# Nanobody design against a Roseovarius bejariae Hpt domain

The target is an Hpt domain-containing protein from Roseovarius bejariae.

Target sequence: MIDWNRVKDLRDEIGADSLQEVVGMFLEEADAEVAGLRDDPRQDALESRLHALKGSALNLGFAQFSEKCQAGETAAAAGAAEQVDIADILASYDTSKAVFLEGLGSVSPA

Starting nanobody, numbered sequentially like the target: EVQLVESGGGLVQAGGSLRLSCVASGIDLRYRLMAWYRQPPGNERDWVATILGKRTAYADSVKGRFTVSRDNAKNTLYLQMNSLEPEDTATYYCWDFLNDIWGQGTLVTVSS

Folding the sequences together gives this model.
Amino acid sequence: MIDWNRVKDLRDEIGADSLQEVVGMFLEEADAEVAGLRDDPRQDALESRLHALKGSALNLGFAQFSEKCQAGETAAAAGAAEQVDIADILASYDTSKAVFLEGLGSVSPA
Amino acid sequence: EVQLVESGGGLVQAGGSLRLSCVASGIDLRYRLMAWYRQPPGNERDWVATILGKRTAYADSVKGRFTVSRDNAKNTLYLQMNSLEPEDTATYYCWDFLNDIWGQGTLVTVSS
């Protein structure tokens, strides 16, 4: 679900004191992109939208969500955008975010 | 295609100032989360500053000395560095969080 080694690397890059503030900004941008996909799940531009979400997912350590974004990006690039299970991708994001936020306290405590 | 090109690095004496630029193409910086990172010679990459809209955040080591800003007309991200110290010597990178795109970097050397 979450690559906690990546989350620890992120803490080391940012600093434990600033981690929650900066992660909050990262999540704000990722949430906005996910909300856009949820509100308008049309298949146009799906490849590029999933590519962007994959990038942010890798940086947050959202390993499962990143794999689903990659699979959807690949399918959309191959002309199979209609086969992408957007609801599954969105559910994975929601679960990943919940797990991440619960575990973040263990990684970020000063 | 997204590209980020940093510039403005160079040699500066301790106590001096320098402004770094990151020119973006393929994205609109106005609403994008962007960050500055730096990599000191022989060390791992460290976070310096983040900007999203009007919100900014800074590493404790640079607070009060560095300012991140954006020029929407030029689609350019800036890092104003004041009161530079030898410890600020590093290659500085701009970074686009959503696309995970890095620039090629610009070297800042601060001499004592």

All complexes here are computer models, and the binding outcomes drawn from them are predictions, not measurements.

## 1. Trp95Ser

The binder's Trp95, in CDR3, rests against target Phe26 and Asn59. With serine there, predicted affinity decreases, and the starting design remains the running best. The variant cannot be placed reliably on the target, probably because serine is too small to cover Phe26 as the indole ring does.

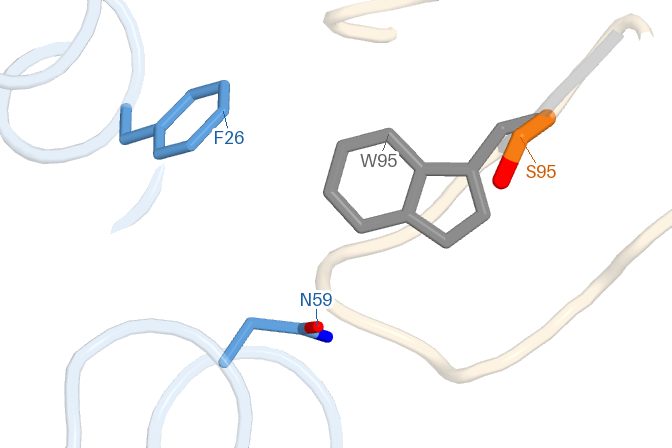
Trp95Ser overlaid on the earlier pose near target Phe26 and Asn59, with the old side chain gray, the new one orange and target residues blue. Dashes in these pictures mark polar contacts in a single prediction; the text goes by what most predictions agree on, which may be fewer bonds.

## 2. Thr50Ile

Thr50 in CDR2 lies against target Met25. The variant scores level with the running best and is not kept. The pose shifts: Ile50 meets target Ile14 and Val22, while binder Leu33 leaves target Met25, Phe26 and Glu29 for Leu10. New hydrophobic contacts seem only to offset those given up.

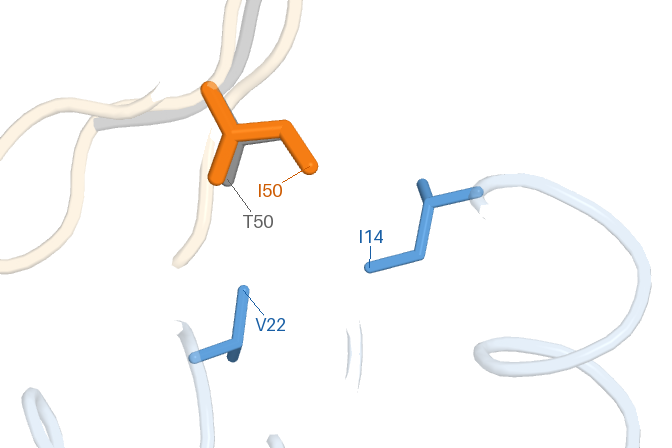
Thr50Ile near target Ile14 and Val22, with the old binder overlaid on the new pose.

## 3. Phe97Arg

Phe97 in CDR3 contacts target Phe26, Glu29, Ser56, Asn59 and Leu60. The arginine variant is a poorer predicted binder and is dropped. Its placement is uncertain, and a long, charged side chain may fit badly in this partly hydrophobic site, even with Glu29 nearby.

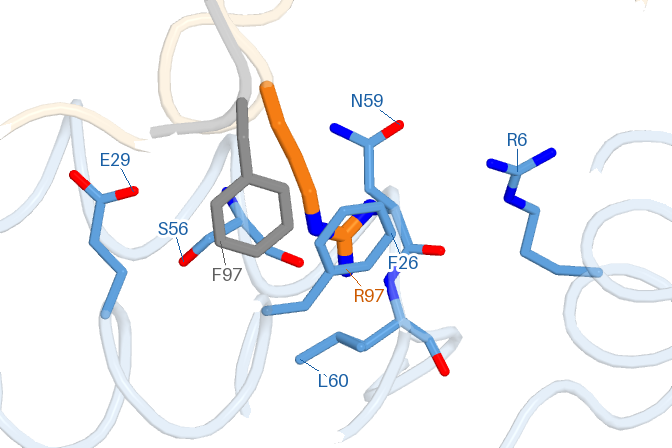
Phe97Arg overlaid on the earlier pose, with target Arg6, Phe26, Glu29, Ser56, Asn59 and Leu60.

## 4. Ile51Pro

Ile51 in CDR2 only grazes target Met25. Proline scores below the running best and is discarded. No dependable complex emerges. So slight a contact hardly explains this, but proline lacks a backbone NH and could distort the strand carrying the neighbouring binder residues Thr50 and Leu52.

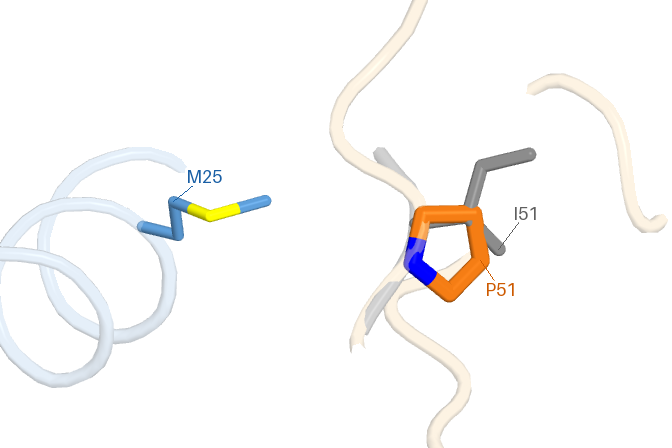
Ile51Pro overlaid on the earlier pose near target Met25.

## 5. Leu33Lys/Arg55Asn

Leu33 in CDR1 sits against target Met25, Phe26 and Glu29, with a backbone hydrogen bond to Glu29. Arg55 in CDR2 leans on target Met25 and forms a salt bridge with Glu28. Predicted affinity decreases, so neither replacement stays. The binding mode is unresolved, and either a charge against hydrophobic residues or the missing salt bridge could be responsible.

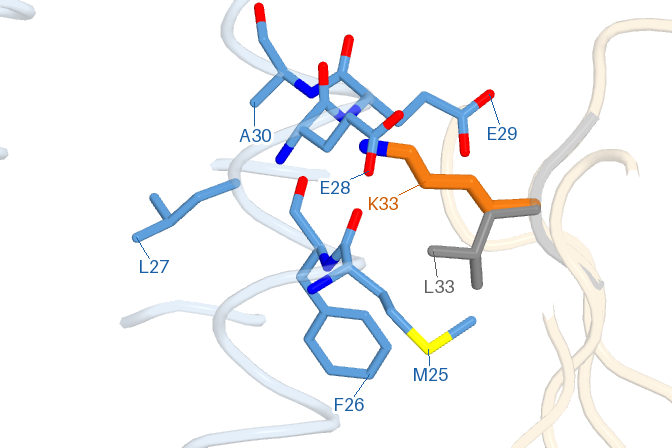
Leu33Lys overlaid on the earlier pose, with target Met25, Phe26, Glu28 and Glu29.

## 6. Phe97Ser

Serine replaces the CDR3 ring that lies among target Phe26, Glu29, Ser56, Asn59 and Leu60. The variant scores below the running best and is set aside. It finds no convincing position on the target. Serine probably gives up the ring's packing while being too short to make useful polar contacts instead.

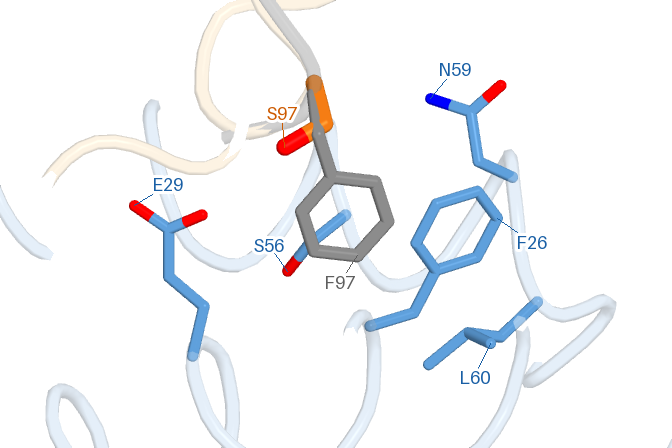
Phe97Ser overlaid on the earlier pose, with target Phe26, Glu29, Ser56, Asn59 and Leu60.

## 7. Thr56Trp/Asn99Asp

Both residues are peripheral: Thr56 in CDR2 brushes target Glu21, and Asn99 in CDR3 brushes target Ala52. The pair makes a poorer predicted binder and is dropped. The modelled complex is unreliable, and the faint original contacts do not explain why.

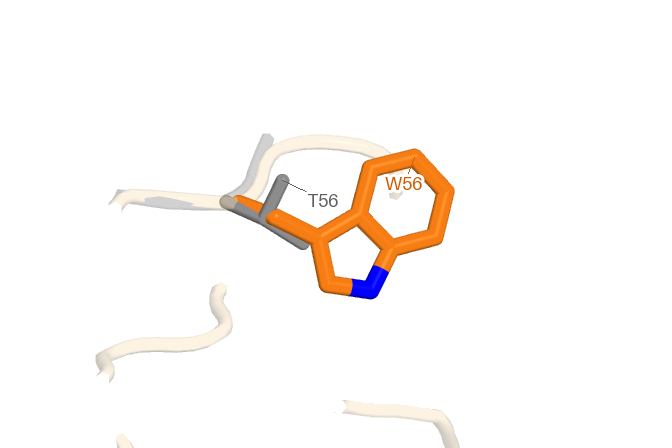
Thr56Trp overlaid on the earlier pose, with no target residue close enough to draw.

## 8. Leu52Phe/Asn99Glu

Leu52 in CDR2 contacts target Met25 and Glu28, while binder Asn99 just reaches target Ala52. Predicted affinity decreases, leaving the starting design in place. No clear docking results. As with Asp99, an added negative charge may be unwelcome near this acidic surface, but neither replacement at 99 is tested alone.

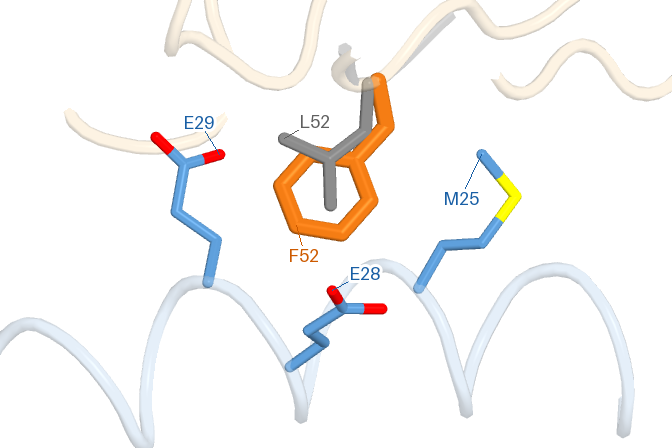
Leu52Phe overlaid on the earlier pose near target Met25, Glu28 and Glu29.

## 9. Tyr31Arg

Tyr31 in CDR1 makes only glancing contact with target Glu29. Predicted affinity increases with arginine, and this variant becomes the running best. Arg31 stays just as marginal, but its binder neighbour Arg32 gains a salt bridge to Glu29. The benefit therefore looks indirect, perhaps from a small loop adjustment or from more positive charge facing an acidic helix.

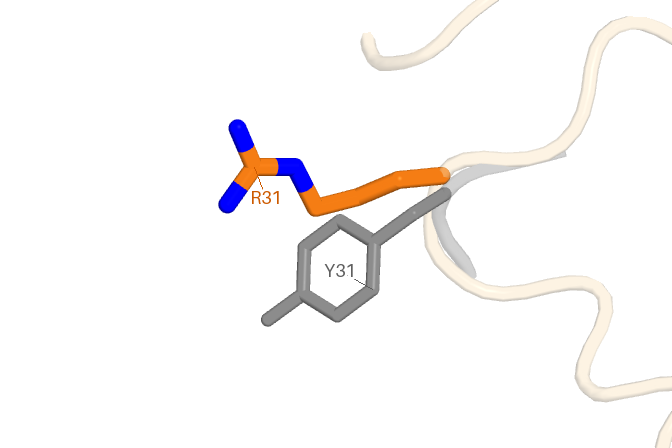
Tyr31Arg, with no target residue close enough to draw.

## 10. Leu33Val/Phe97Asn

Binder Leu33 and Phe97 both contact target Phe26 and Glu29. Leu33 also reaches target Met25, and Phe97 reaches target Ser56, Asn59 and Leu60. The variant scores above the running best, and both replacements are carried forward.

Val33 preserves the leucine's contacts, including the backbone hydrogen bond. Asn97 still touches Phe26 and now hydrogen-bonds to Glu29 and Asn59, so its amide may have a reach and geometry that serine and arginine lack. Elsewhere, binder Tyr37 gains a hydrogen bond to target Glu13, and binder Arg55 a salt bridge to target Glu21.

There are costs too. The binder's Arg32 loses its salt bridge, Trp47 loses a backbone hydrogen bond to Glu13, Trp95 leaves Asn59, and Asp96 comes near the like-charged Glu29. Neither replacement can be credited alone.

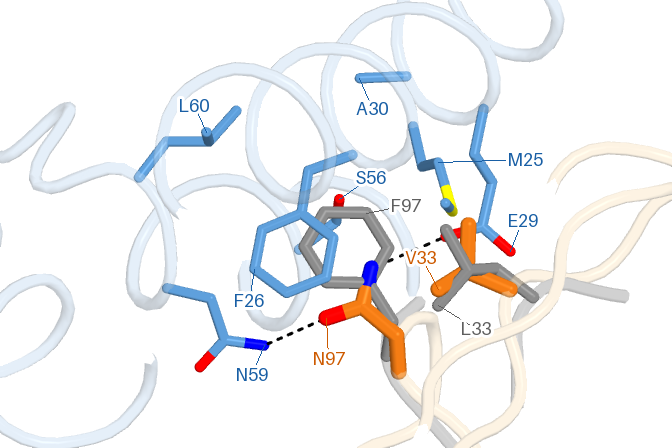
Leu33Val/Phe97Asn with target Met25, Phe26, Glu29, Ser56, Asn59 and Leu60.

## 11. Arg55Phe/Leu98Gly

Binder Arg55 now pairs with target Glu21 and Glu28 and lies along Met25. Leu98 in CDR3 contacts target Glu29, Glu33 and Ala52. Predicted affinity decreases sharply, and the variant is discarded. It has no trustworthy pose. Phenylalanine cannot form salt bridges and glycine has no side chain to pack, so either loss could matter.

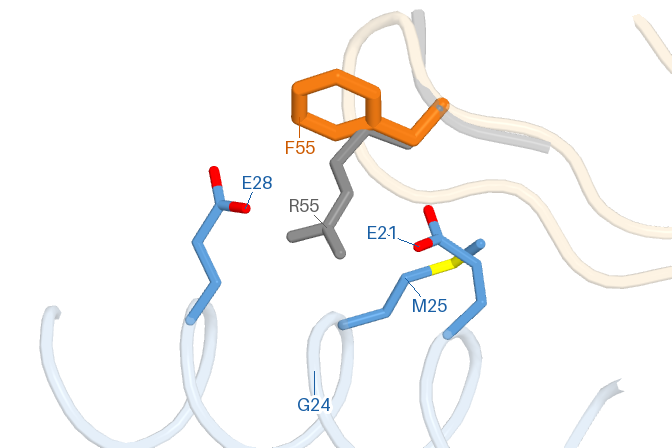
Arg55Phe overlaid on the earlier pose, with target Glu21, Gly24, Met25 and Glu28.

## 12. Trp95Ala

In the running best, binder Trp95 rests on target Phe26. Alanine gives a much poorer predicted binder, so tryptophan stays. The model again fails to settle on a complex. With both a small polar and a small nonpolar residue faring worse, the ring's bulk probably matters, for covering Phe26 or for supporting CDR3.

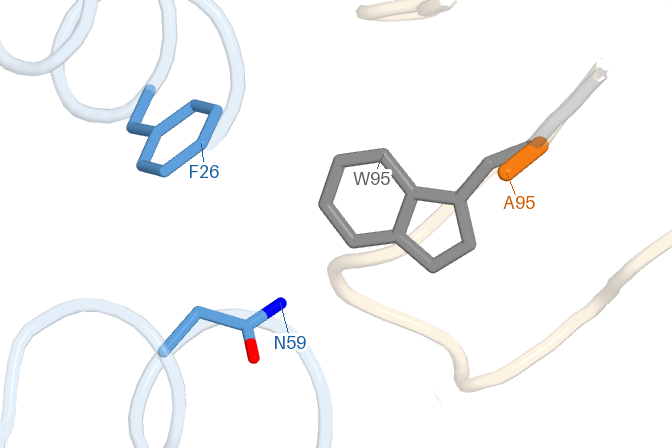
Trp95Ala overlaid on the earlier pose near target Phe26 and Asn59.

## 13. Leu98Ile

Binder Leu98, against target Glu29, Glu33 and Ala52, is exchanged for its isomer. The result is a better predicted binder and the new running best. Ile98 keeps those contacts and adds target Ser56, while binder Asp96 no longer sits close to Glu29. Branching nearer the backbone may fit the site better and ease that repulsion.

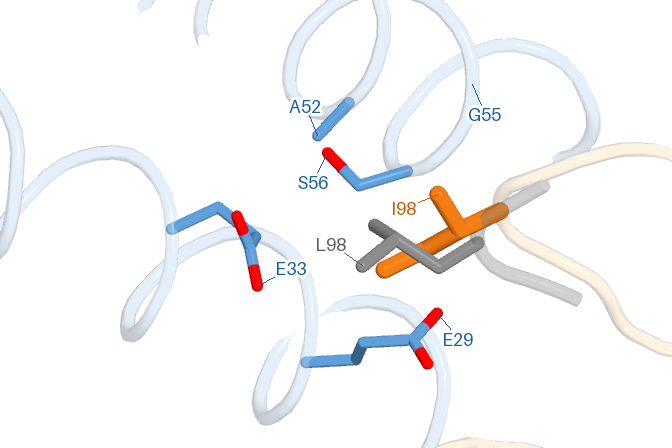
Leu98Ile with target Glu29, Glu33, Ala52, Gly55 and Ser56.

## 14. Thr50Gly/Ile98Thr

Binder Thr50 touches target Met25, and binder Ile98 spans target Glu29, Glu33, Ala52 and Ser56. This variant scores far below the running best and is not kept.

Gly50 scarcely reaches Met25. Thr98 hydrogen-bonds to Glu29 and retains Ala52, but loses Glu33 and Ser56. In the binder's framework, Tyr37 parts from target Glu13 and Trp47 from target Ser18. The new hydrogen bond and some added CDR2 contacts apparently cannot repay these losses, though the two replacements cannot be separated.

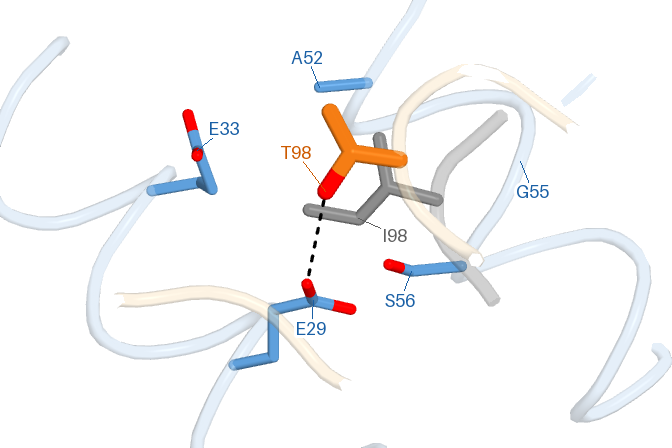
Ile98Thr with target Glu29, Glu33, Ala52, Gly55 and Ser56.

## 15. Thr50Trp/Leu52Tyr

Binder Thr50 and Leu52 both lie against target Met25, and Leu52 also meets target Glu28. Predicted affinity decreases steeply, and the running best is unchanged. The variant's position on the target is poorly defined. Two large rings may crowd Met25, with threonine to tryptophan the bigger jump in size.

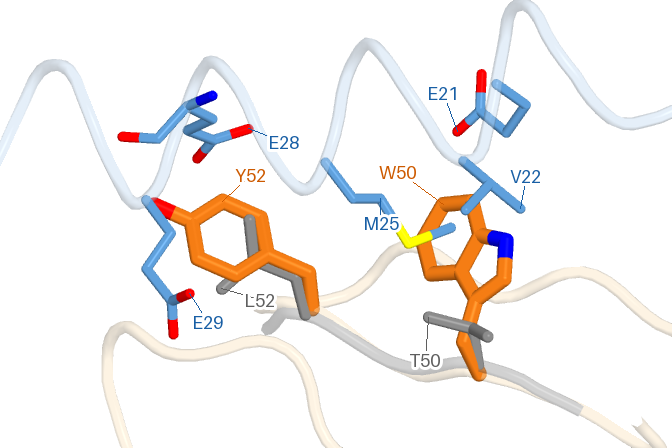
Thr50Trp/Leu52Tyr overlaid on the earlier pose, with target Glu21, Val22, Met25, Glu28 and Glu29.

## 16. Arg55Gly/Thr56Asn

Binder Arg55 forms salt bridges with target Glu21 and Glu28, hydrogen-bonds to the Gly24 backbone, and lies over Gly24 and Met25. Binder Thr56 only skims Glu21 and Met25. The variant is a far poorer predicted binder and is dropped, with no credible complex to inspect. Losing arginine is the likelier cause, since every variant lacking it scores lower, although each also carries another replacement.

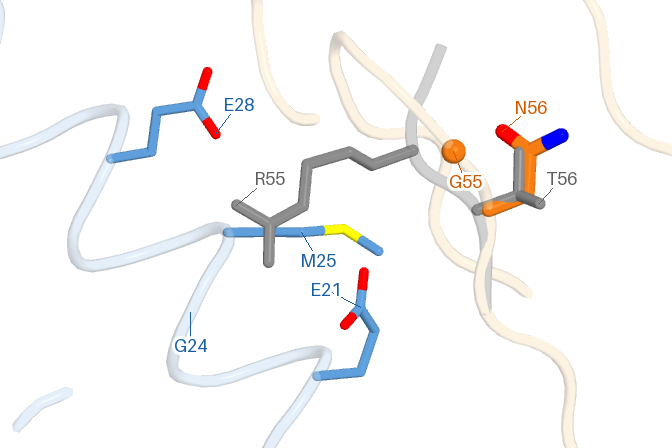
Arg55Gly/Thr56Asn overlaid on the earlier pose, with target Glu21, Gly24, Met25 and Glu28.

## 17. Arg30Glu

Arg30 in CDR1 has no consistent contact with the target. Predicted affinity is essentially unchanged by the charge reversal, and the running best stands. Glu30 does not engage the target either, suggesting that charge matters little at this position.

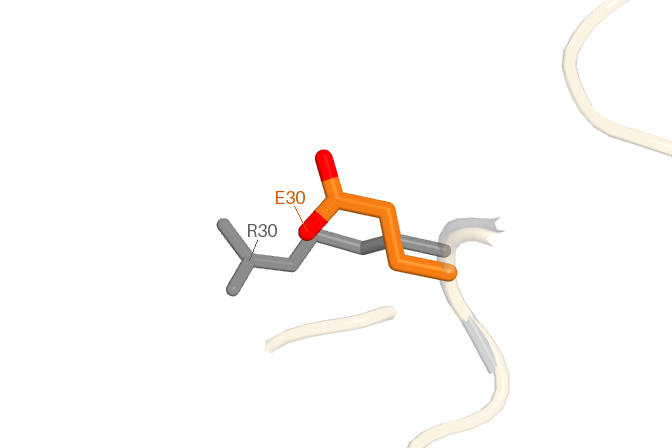
Arg30Glu, with no target residue close enough to draw.

## 18. Leu52Tyr/Asn99Ser

Binder Leu52 contacts target Met25 and Glu28, and binder Asn99 now lightly touches target His51. The variant scores above the running best and takes its place. Tyr52 keeps the leucine's contacts and extends to target Glu29, while Ser99 makes no lasting contact.

The broader ring plausibly covers more of the helix, though serine may also contribute. Since tyrosine is accommodated here, the setbacks in variants 8 and 15 may owe more to Glu99 and Trp50 than to a ring at 52.

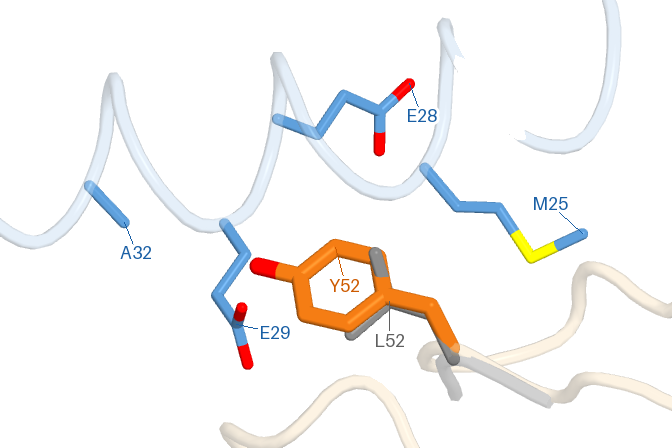
Leu52Tyr with target Met25, Glu28, Glu29 and Ala32.

## What the target favors

The best design overall is variant 18, which carries Tyr31Arg/Leu33Val/Leu52Tyr/Phe97Asn/Leu98Ile/Asn99Ser. It is a far better predicted binder than the start, with moderate confidence in its modelled interface.

Final sequence: EVQLVESGGGLVQAGGSLRLSCVASGIDLRRRVMAWYRQPPGNERDWVATIYGKRTAYADSVKGRFTVSRDNAKNTLYLQMNSLEPEDTATYYCWDNISDIWGQGTLVTVSS

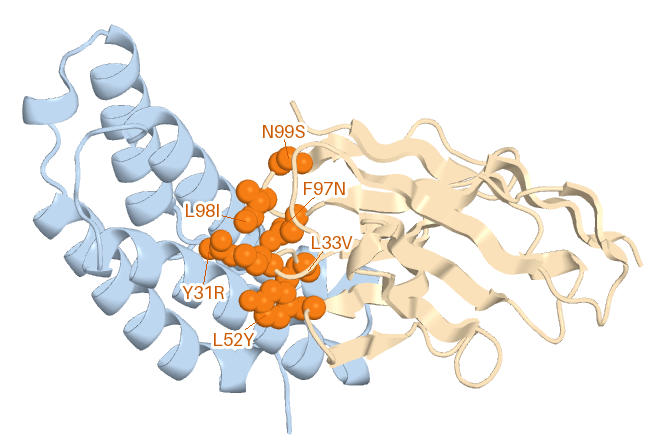
The final complex, with the target pale blue, the binder pale orange and side chains that differ from the start as orange spheres.

The predictions favor a binder that covers the target's hydrophobic Met25 and Phe26 and offers polar partners to the glutamates around them. On the binder, that means a compact aliphatic residue such as valine at 33, a medium-sized residue at 50, room for tyrosine at 52, and tryptophan at 95.

Around that core, the models favor binder Arg55 between target Glu21 and Glu28, and Arg31 near target Glu29. Binder Asn97, introduced with Val33, hydrogen-bonds to target Glu29 and Asn59, while hydrophobic Ile98 reaches target Ala52 and Ser56. The framework also takes part, though it is not varied here: Tyr37 meets target Glu13, and Trp47 lies on target Ile14, Ser18 and Val22.

The predictions argue against small residues at binder position 95, proline at 51, and serine or arginine at 97. On the weaker evidence of paired replacements, they also disfavor removing Arg55, lysine at 33, glycine or tryptophan at 50, a smaller residue at 98, and an acidic one at 99.